Point mutations in a nanobody against a Streptomyces SRPBCC domain-containing protein

The target was an SRPBCC domain-containing protein from Streptomyces, with the sequence: MAVLQLLIRLPRPMGQVWPSLSTAEGLAAWLTPVDVLQPRLDGMVTLGELGTGRVTAWDVDRIAEYTVAGGGRLRFHLEPDGESGTLLRFTLDTDDSDDSDDESATEQRWSSRFDRLTELLAE

The starting nanobody, numbered sequentially rather than by an antibody scheme, was: QVKLEESGGGLVQAGGSLRLSCAASGRTNSIYSMGWFRQTPGKERELVAAINDFEDSTHYADSVKGRFTISRDNAKSTVYLQMNSLKPEDTAVYYCAARLSLRGPLYWGPGTQVTVSS

Predicted starting complex, target first:
Amino acid sequence: MAVLQLLIRLPRPMGQVWPSLSTAEGLAAWLTPVDVLQPRLDGMVTLGELGTGRVTAWDVDRIAEYTVAGGGRLRFHLEPDGESGTLLRFTLDTDDSDDSDDESATEQRWSSRFDRLTELLAE
Amino acid sequence: QVKLEESGGGLVQAGGSLRLSCAASGRTNSIYSMGWFRQTPGKERELVAAINDFEDSTHYADSVKGRFTISRDNAKSTVYLQMNSLKPEDTAVYYCAARLSLRGPLYWGPGTQVTVSS
Repeated sequence: MAVLQLLIRLPRPMGQVWPSLSTAEGLAAWLTPVDVLQPRLDGMVTLGELGTGRVTAWDVDRIAEYTVAGGGRLRFHLEPDGESGTLLRFTLDTDDSDDSDDESATEQRWSSRFDRLTELLAE
Repeated sequence: QVKLEESGGGLVQAGGSLRLSCAASGRTNSIYSMGWFRQTPGKERELVAAINDFEDSTHYADSVKGRFTISRDNAKSTVYLQMNSLKPEDTAVYYCAARLSLRGPLYWGPGTQVTVSS
């Protein structure tokens, strides 16, 4: 079940957003250091403080999903926003963690991370 | 934070039309949903219409279906309410509202008066 859903409008086309979600260097620029990222379904991924796990969905330029221990299932779904922008639908789903009593704090952390992504892509 | 500002309210004869606008400023690239509520004195605000961009869906109160249309200009972060076939019962203060996440707080505009005379 989804703990958090955010919608972020980014001022770049999907192909220019995709590297920020799909490469170790891209993710490290706004989210967390990445030791391993095998860019394919069932590839290994290590997302720093968020944990280690697998790529559970992969559709180039559209969907990257990482399921990591501790961090949960992180889904990044891109769609066009007009001719020059991107709609990013982010879903966080933690393993049946019914004790996410700090949903506000989780939202604030992810919102801050996406503010950084927005700033990087606006440059 | 999001700041909302409504316009387009006023006095109109029954059967007439008005178009309300709501301009958002601030963290507008992160708006999850926007919509319109209305309130008559002594009553709670009631939802009139909403756009949920995460689910790509719209919703209308039964009392306005077929008469009101919500729409949006995402480039300007503006939402509109086209109100047709207005009835005296539609008289209320109309408030724009926005939400930045599934369960986050609603941000409210100051409201705009719509008065429908018979």

All structures described here, and every gain, loss or lack of change, were computed rather than measured.

The first mutant changed Asn29 to Tyr in the nanobody's CDR1. The asparagine lay against target Arg9, hydrogen-bonded to its backbone through both main chain and side chain, and also bonded to target Thr118. The mutation was predicted to be damaging, and the starting sequence remained the working design. No reliable binding pose emerged. A bulky ring probably could not reproduce the short amide's hydrogen bonds.

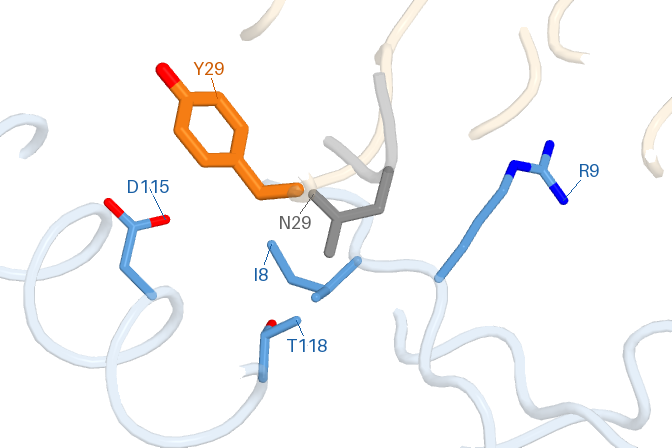
Asn29 to Tyr, overlaid on the earlier pose near target Arg9 and Thr118, with the old side chain gray, the new one orange and target residues blue. Each close-up shows one of several predicted models, with close polar atoms joined by dashes; the text counts only contacts that most of the models share.

In CDR2, the mutation Phe54 to Ile replaced a ring that rested on target Gln5, Leu6 and Arg89, while its backbone bonded to Arg89. This mutant scored below the working design and could not be placed with confidence. Isoleucine is also hydrophobic, but may lack the broad, flat face needed to cover these strand residues.

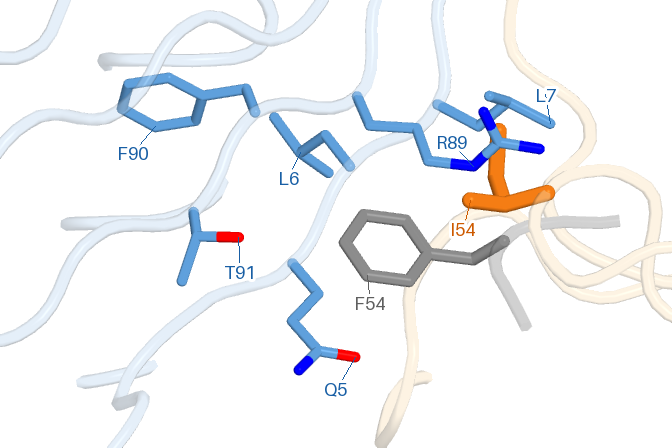
Phe54 to Ile, overlaid on the earlier pose, with target Gln5, Leu6 and Arg89.

The neighboring Asp53 formed a salt bridge with target Arg9. Changing Asp53 to Ser was predicted to be damaging, and left the pose uncertain. Serine can hydrogen-bond but carries no charge, so the lost attraction to the arginine was the likely cause.

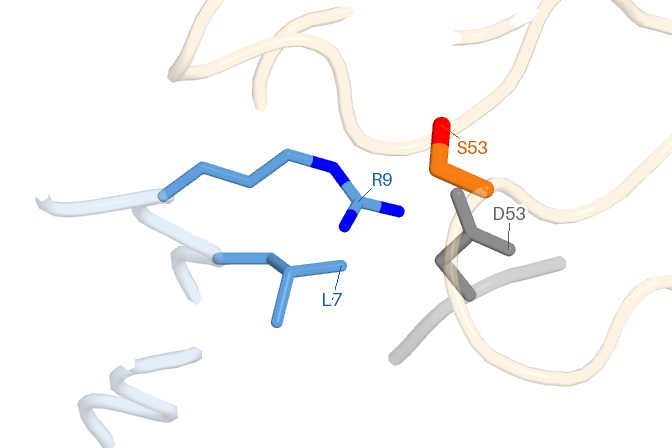
Asp53 to Ser, with target Leu7 and Arg9.

Ile31 to Leu altered a CDR1 residue that only grazed target Leu7. The mutant scored below the working design, with no dependable pose. So slight a contact did not explain the result, although moving the side chain's branch point might have affected the loop's shape.

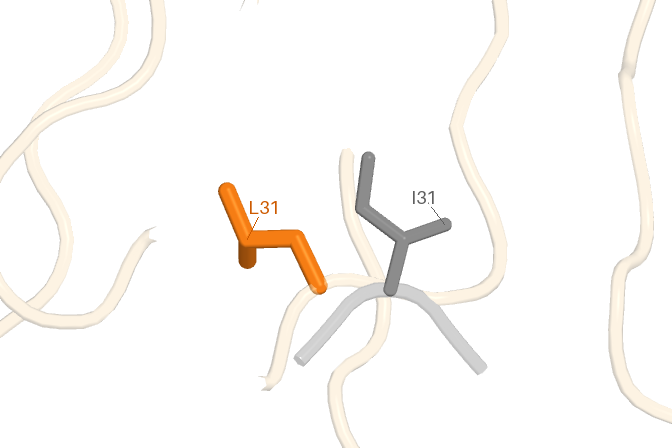
Ile31 to Leu, with no target residue near enough to be drawn.

In CDR3, Ser101 sat against Glu107 of a target helix and hydrogen-bonded to it. The mutation Ser101 to Thr was predicted to be severely damaging, and no convincing complex was found. Since threonine keeps the hydroxyl, its extra methyl group may have been too much for a tight site.

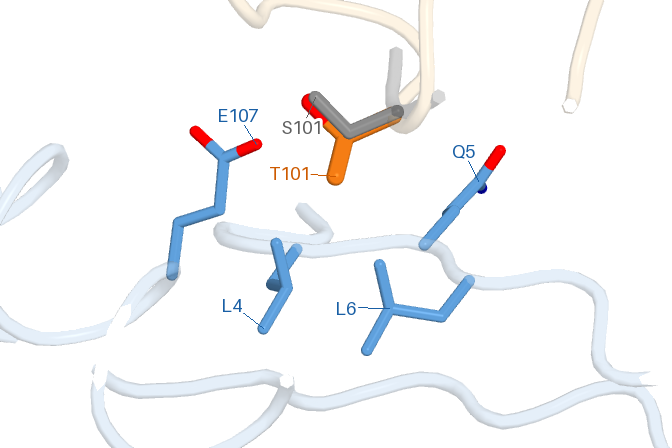
Ser101 to Thr, with target Leu4, Gln5, Leu6 and Glu107.

Phe54 to Leu put a different aliphatic residue in place of the ring lying on target Gln5, Leu6 and Arg89. It scored below the working design and gave no trustworthy pose. Together with isoleucine, it suggested that hydrophobicity alone was insufficient here.

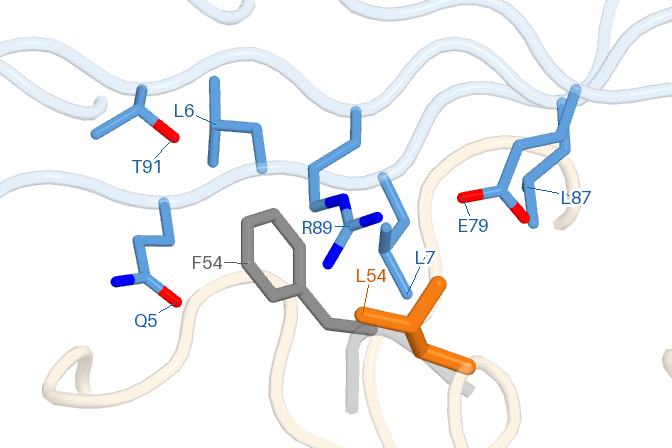
Phe54 to Leu, with target residues including Gln5, Leu6 and Arg89.

Asn29 to Gln lengthened by one methylene the amide that contacted target Arg9 and Thr118. The mutant scored far below the working design, and its placement was unresolved. Hydrogen bonds depend closely on distance and angle, so the same group on a longer arm probably overshot its partners.

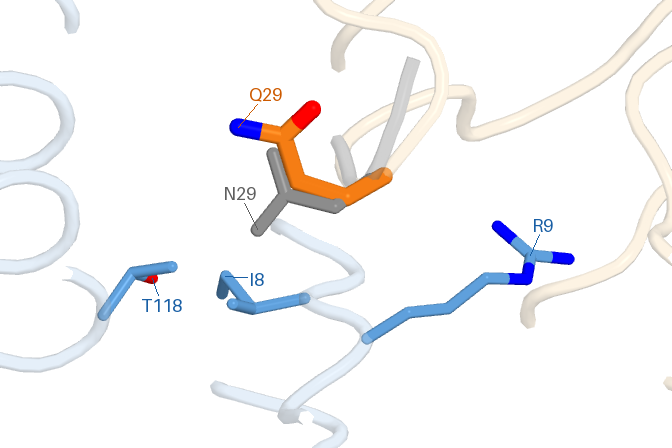
Asn29 to Gln, with target Ile8, Arg9 and Thr118.

Ser101 to Asn exchanged the hydroxyl bonded to target Glu107 for an amide. The predicted damage was large, and again no reliable pose was obtained. Asparagine can donate a hydrogen bond to glutamate, so its greater size was the more plausible obstacle.

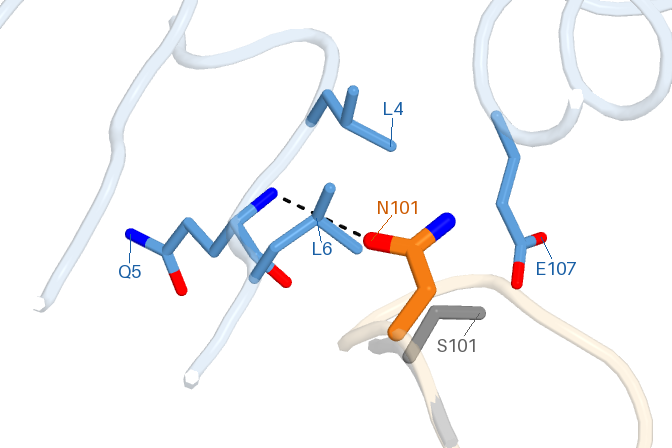
Ser101 to Asn, with target Glu107 and the nearby Leu4, Gln5 and Leu6.

Leu100 to Val shortened a CDR3 side chain that made only glancing contact with target Leu6. This was predicted to be damaging, and the complex could not be modelled with confidence. The contacts offered little explanation, though the leucine may have helped support its own loop.

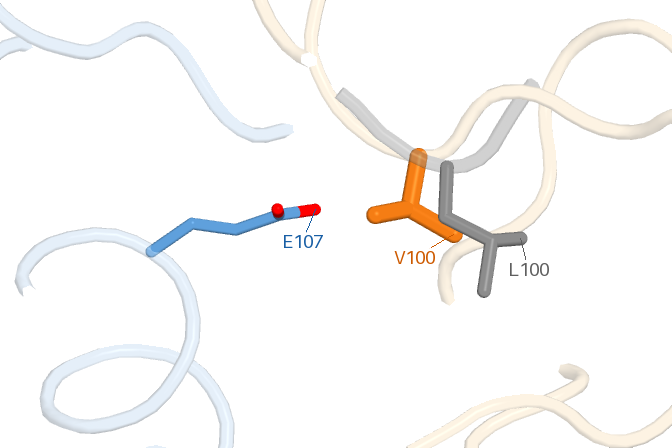
Leu100 to Val, with target Glu107.

Ser101 to Asp placed a carboxylate where the hydroxyl had bonded to target Glu107. The mutant fell far below the working design and had no credible pose. Charge repulsion probably contributed, but the two neutral replacements had also fared badly, and all three were larger than serine.

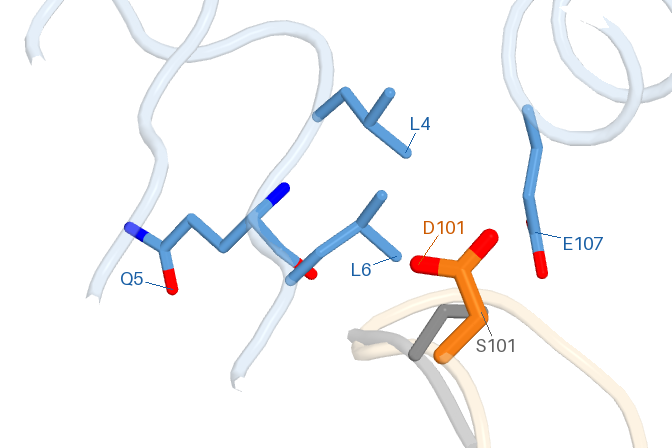
Ser101 to Asp, overlaid on the earlier pose, with target Leu4, Gln5, Leu6 and Glu107.

Leu102 to Gly removed a CDR3 side chain that leaned on target Gln5. The mutation was predicted to be highly advantageous, and this mutant became the working design. Gly102 formed a hydrogen bond with Gln5, main chain to main chain. Elsewhere, the backbone of nanobody Ile31 bonded to target Arg9 and nanobody Arg103 bonded to the backbone of target Ala2, while Asn29 lost its bond to target Thr118. The leucine had probably kept the loop from settling against the target strand.

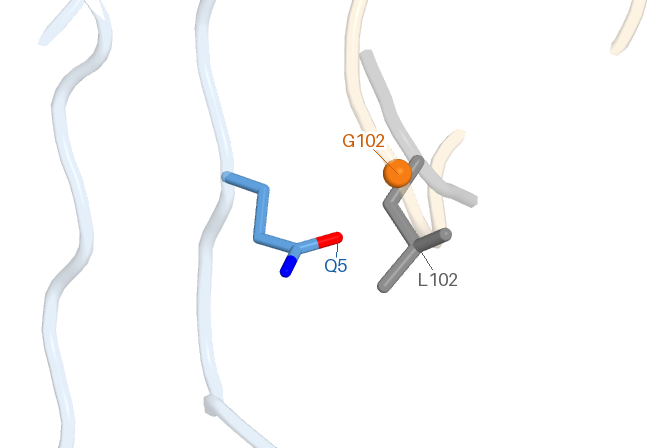
Leu102 to Gly, with target Gln5.

With Gly102 in place, Ser30 to Phe enlarged a CDR1 residue that just brushed target Leu7 and Ile8. The mutant scored above the working design and replaced it. The ring packed against Ile8 on the target strand and Ser111, Phe114 and Asp115 on a helix. It appeared to fill a partly hydrophobic space that serine had left open.

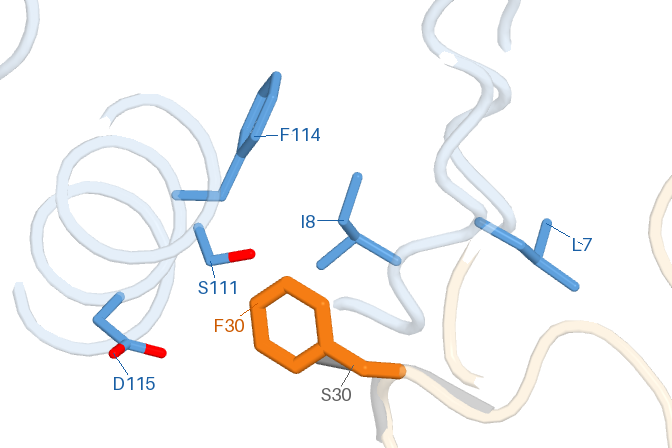
Ser30 to Phe, with target Leu7, Ile8, Ser111, Phe114 and Asp115.

Phe54 to Leu was then tested in this background, where the ring covered target Gln5, Leu6, Leu7 and Arg89 and its backbone bonded to Arg89. The mutation was predicted to be severely damaging. Leu54 kept no consistent contact with the target, and the backbone bonds from Ile31 to target Arg9 and from Asp53 to target Arg89 disappeared. The ring therefore seemed to hold nearby parts of the interface in position.

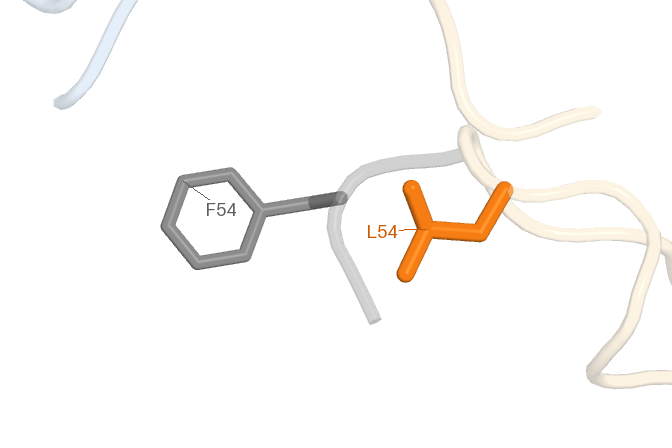
Phe54 to Leu, with the old binder overlaid on the new pose and no target residue near enough to be drawn.

Phe30 to Asn put a small polar group in place of the ring contacting target Ile8, Ser111, Phe114 and Asp115. It scored below the working design. Like the original serine, Asn30 only skimmed target Leu7 and Ile8. Asn29 regained its bond to target Thr118, but this apparently did not make up for the lost packing.

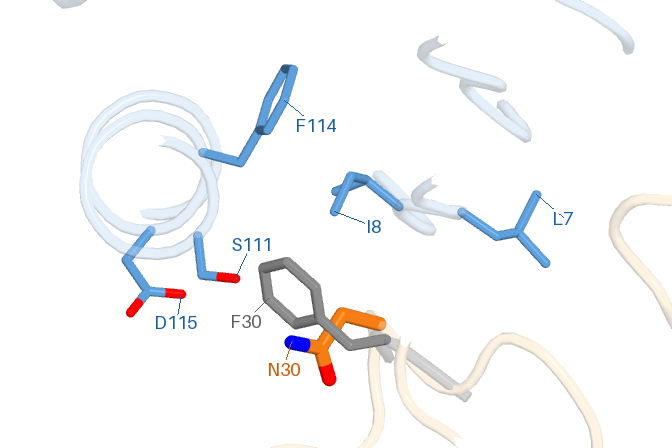
Phe30 to Asn, with target Leu7, Ile8, Ser111, Phe114 and Asp115.

Phe30 to Leu kept a hydrophobic side chain at the same site between strand and helix. This mutant scored far below the working design. Leucine packed on target Ile8 and Ser111 but no longer on Phe114 or Asp115. The bond from Asn29 to target Thr118 returned, and that from the Asp53 backbone to target Arg89 was lost. The ring's reach seemed to matter, although packing alone did not explain why leucine fared worse than asparagine.

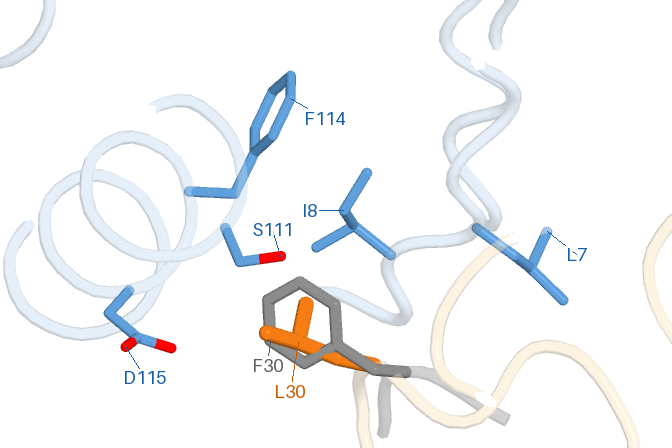
Phe30 to Leu, with target Leu7, Ile8, Ser111, Phe114 and Asp115.

Asn29 to Ser shortened a residue that, in the working design, lay against target Arg9 and shared a main-chain hydrogen bond with it. The change was predicted to be strongly damaging. Serine preserved that bond but lost the packing. Considered alongside tyrosine and glutamine, it suggested that the site required asparagine's particular length and shape.

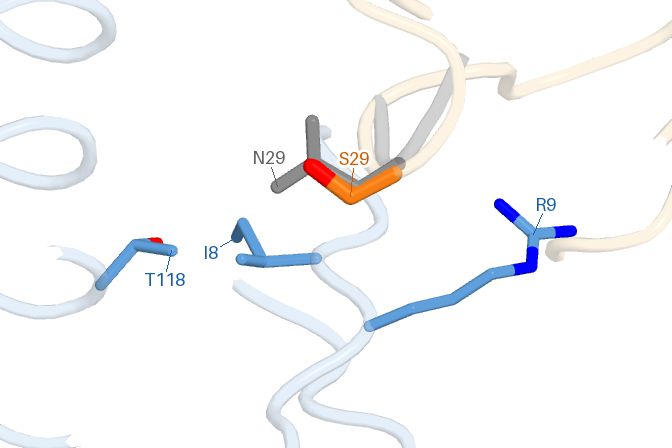
Asn29 to Ser, with target Ile8, Arg9 and Thr118.

Gly102 to Asn restored a side chain to the residue whose backbone paired with that of target Gln5. This was predicted to be advantageous, and the mutant became the working design. Asn102 kept the main-chain bond, packed on target Leu4 and Gln5, and used its amide to bond to the backbones of Val3 and Gln5. Nanobody Arg27 gained a bond to target Ser111, and nanobody Arg103 packed on target Leu4 and Glu103. Leucine's drawback was thus probably more than size, since asparagine could satisfy polar groups along the strand that a hydrocarbon could not.

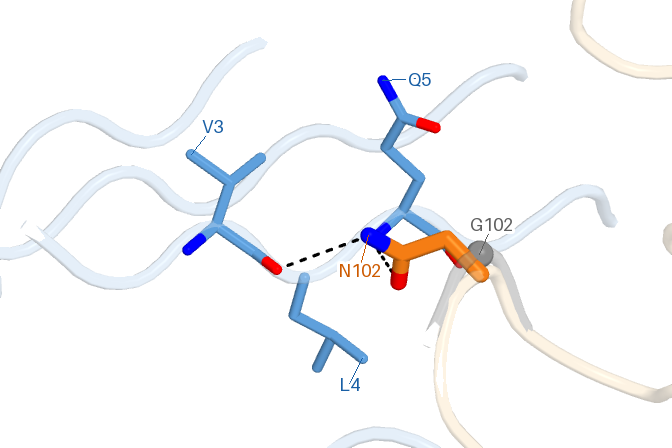
Gly102 to Asn, with target Val3, Leu4 and Gln5.

Tyr32 to Phe removed the hydroxyl from a CDR1 ring that both packed on target Gln5 and hydrogen-bonded to it. The mutation was predicted to be tolerated, scoring about level with the working design, and was not carried forward. Phe32 lost the hydrogen bond but packed on target Gln5 and Leu6. Either the hydroxyl contributed little or the added packing offset its loss.

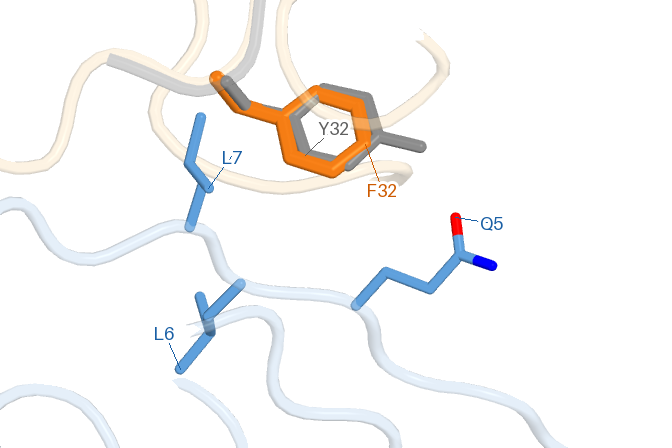
Tyr32 to Phe, with target Gln5, Leu6 and Leu7.

The best design overall combined Ser30 to Phe with Leu102 to Asn, the latter reached by way of glycine. It scored far above the starting nanobody, and its interface was predicted with confidence. Its sequence was: QVKLEESGGGLVQAGGSLRLSCAASGRTNFIYSMGWFRQTPGKERELVAAINDFEDSTHYADSVKGRFTISRDNAKSTVYLQMNSLKPEDTAVYYCAARLSNRGPLYWGPGTQVTVSS

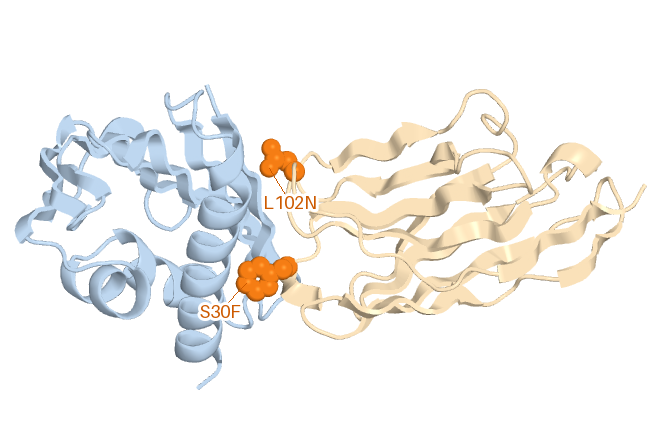
The final complex, with the target pale blue, the nanobody pale orange and the side chains that differ from the start as orange spheres.

For this target, the predictions favored a binder that followed the strand from Val3 to Arg9 and hydrogen-bonded to its backbone. At one end, nanobody position 102 did best with asparagine, which bonded to target Val3 and Gln5. At the other, target Arg9 was best met by asparagine at position 29 and a negative charge at 53. Phenylalanine was favored at 30, against target Ile8, Phe114 and Asp115, and at 54, across target Gln5, Leu6 and Arg89. Position 32 accepted either tyrosine or phenylalanine, while 101 called for the small hydroxyl of serine beside target Glu107. Nanobody Arg27 and Arg103 formed modelled salt bridges with target Asp115 and Glu103, respectively, but neither was tested by mutation.

The choices to avoid, according to the predictions, were leucine at 102, larger or acidic residues at 101, longer or shorter substitutes for Asn29, loss of the charge at 53, and nonaromatic replacements at 30 or 54. Even conservative changes to Ile31 and Leu100 were disfavored in the starting design, so a residue with little target contact could not be assumed free to vary.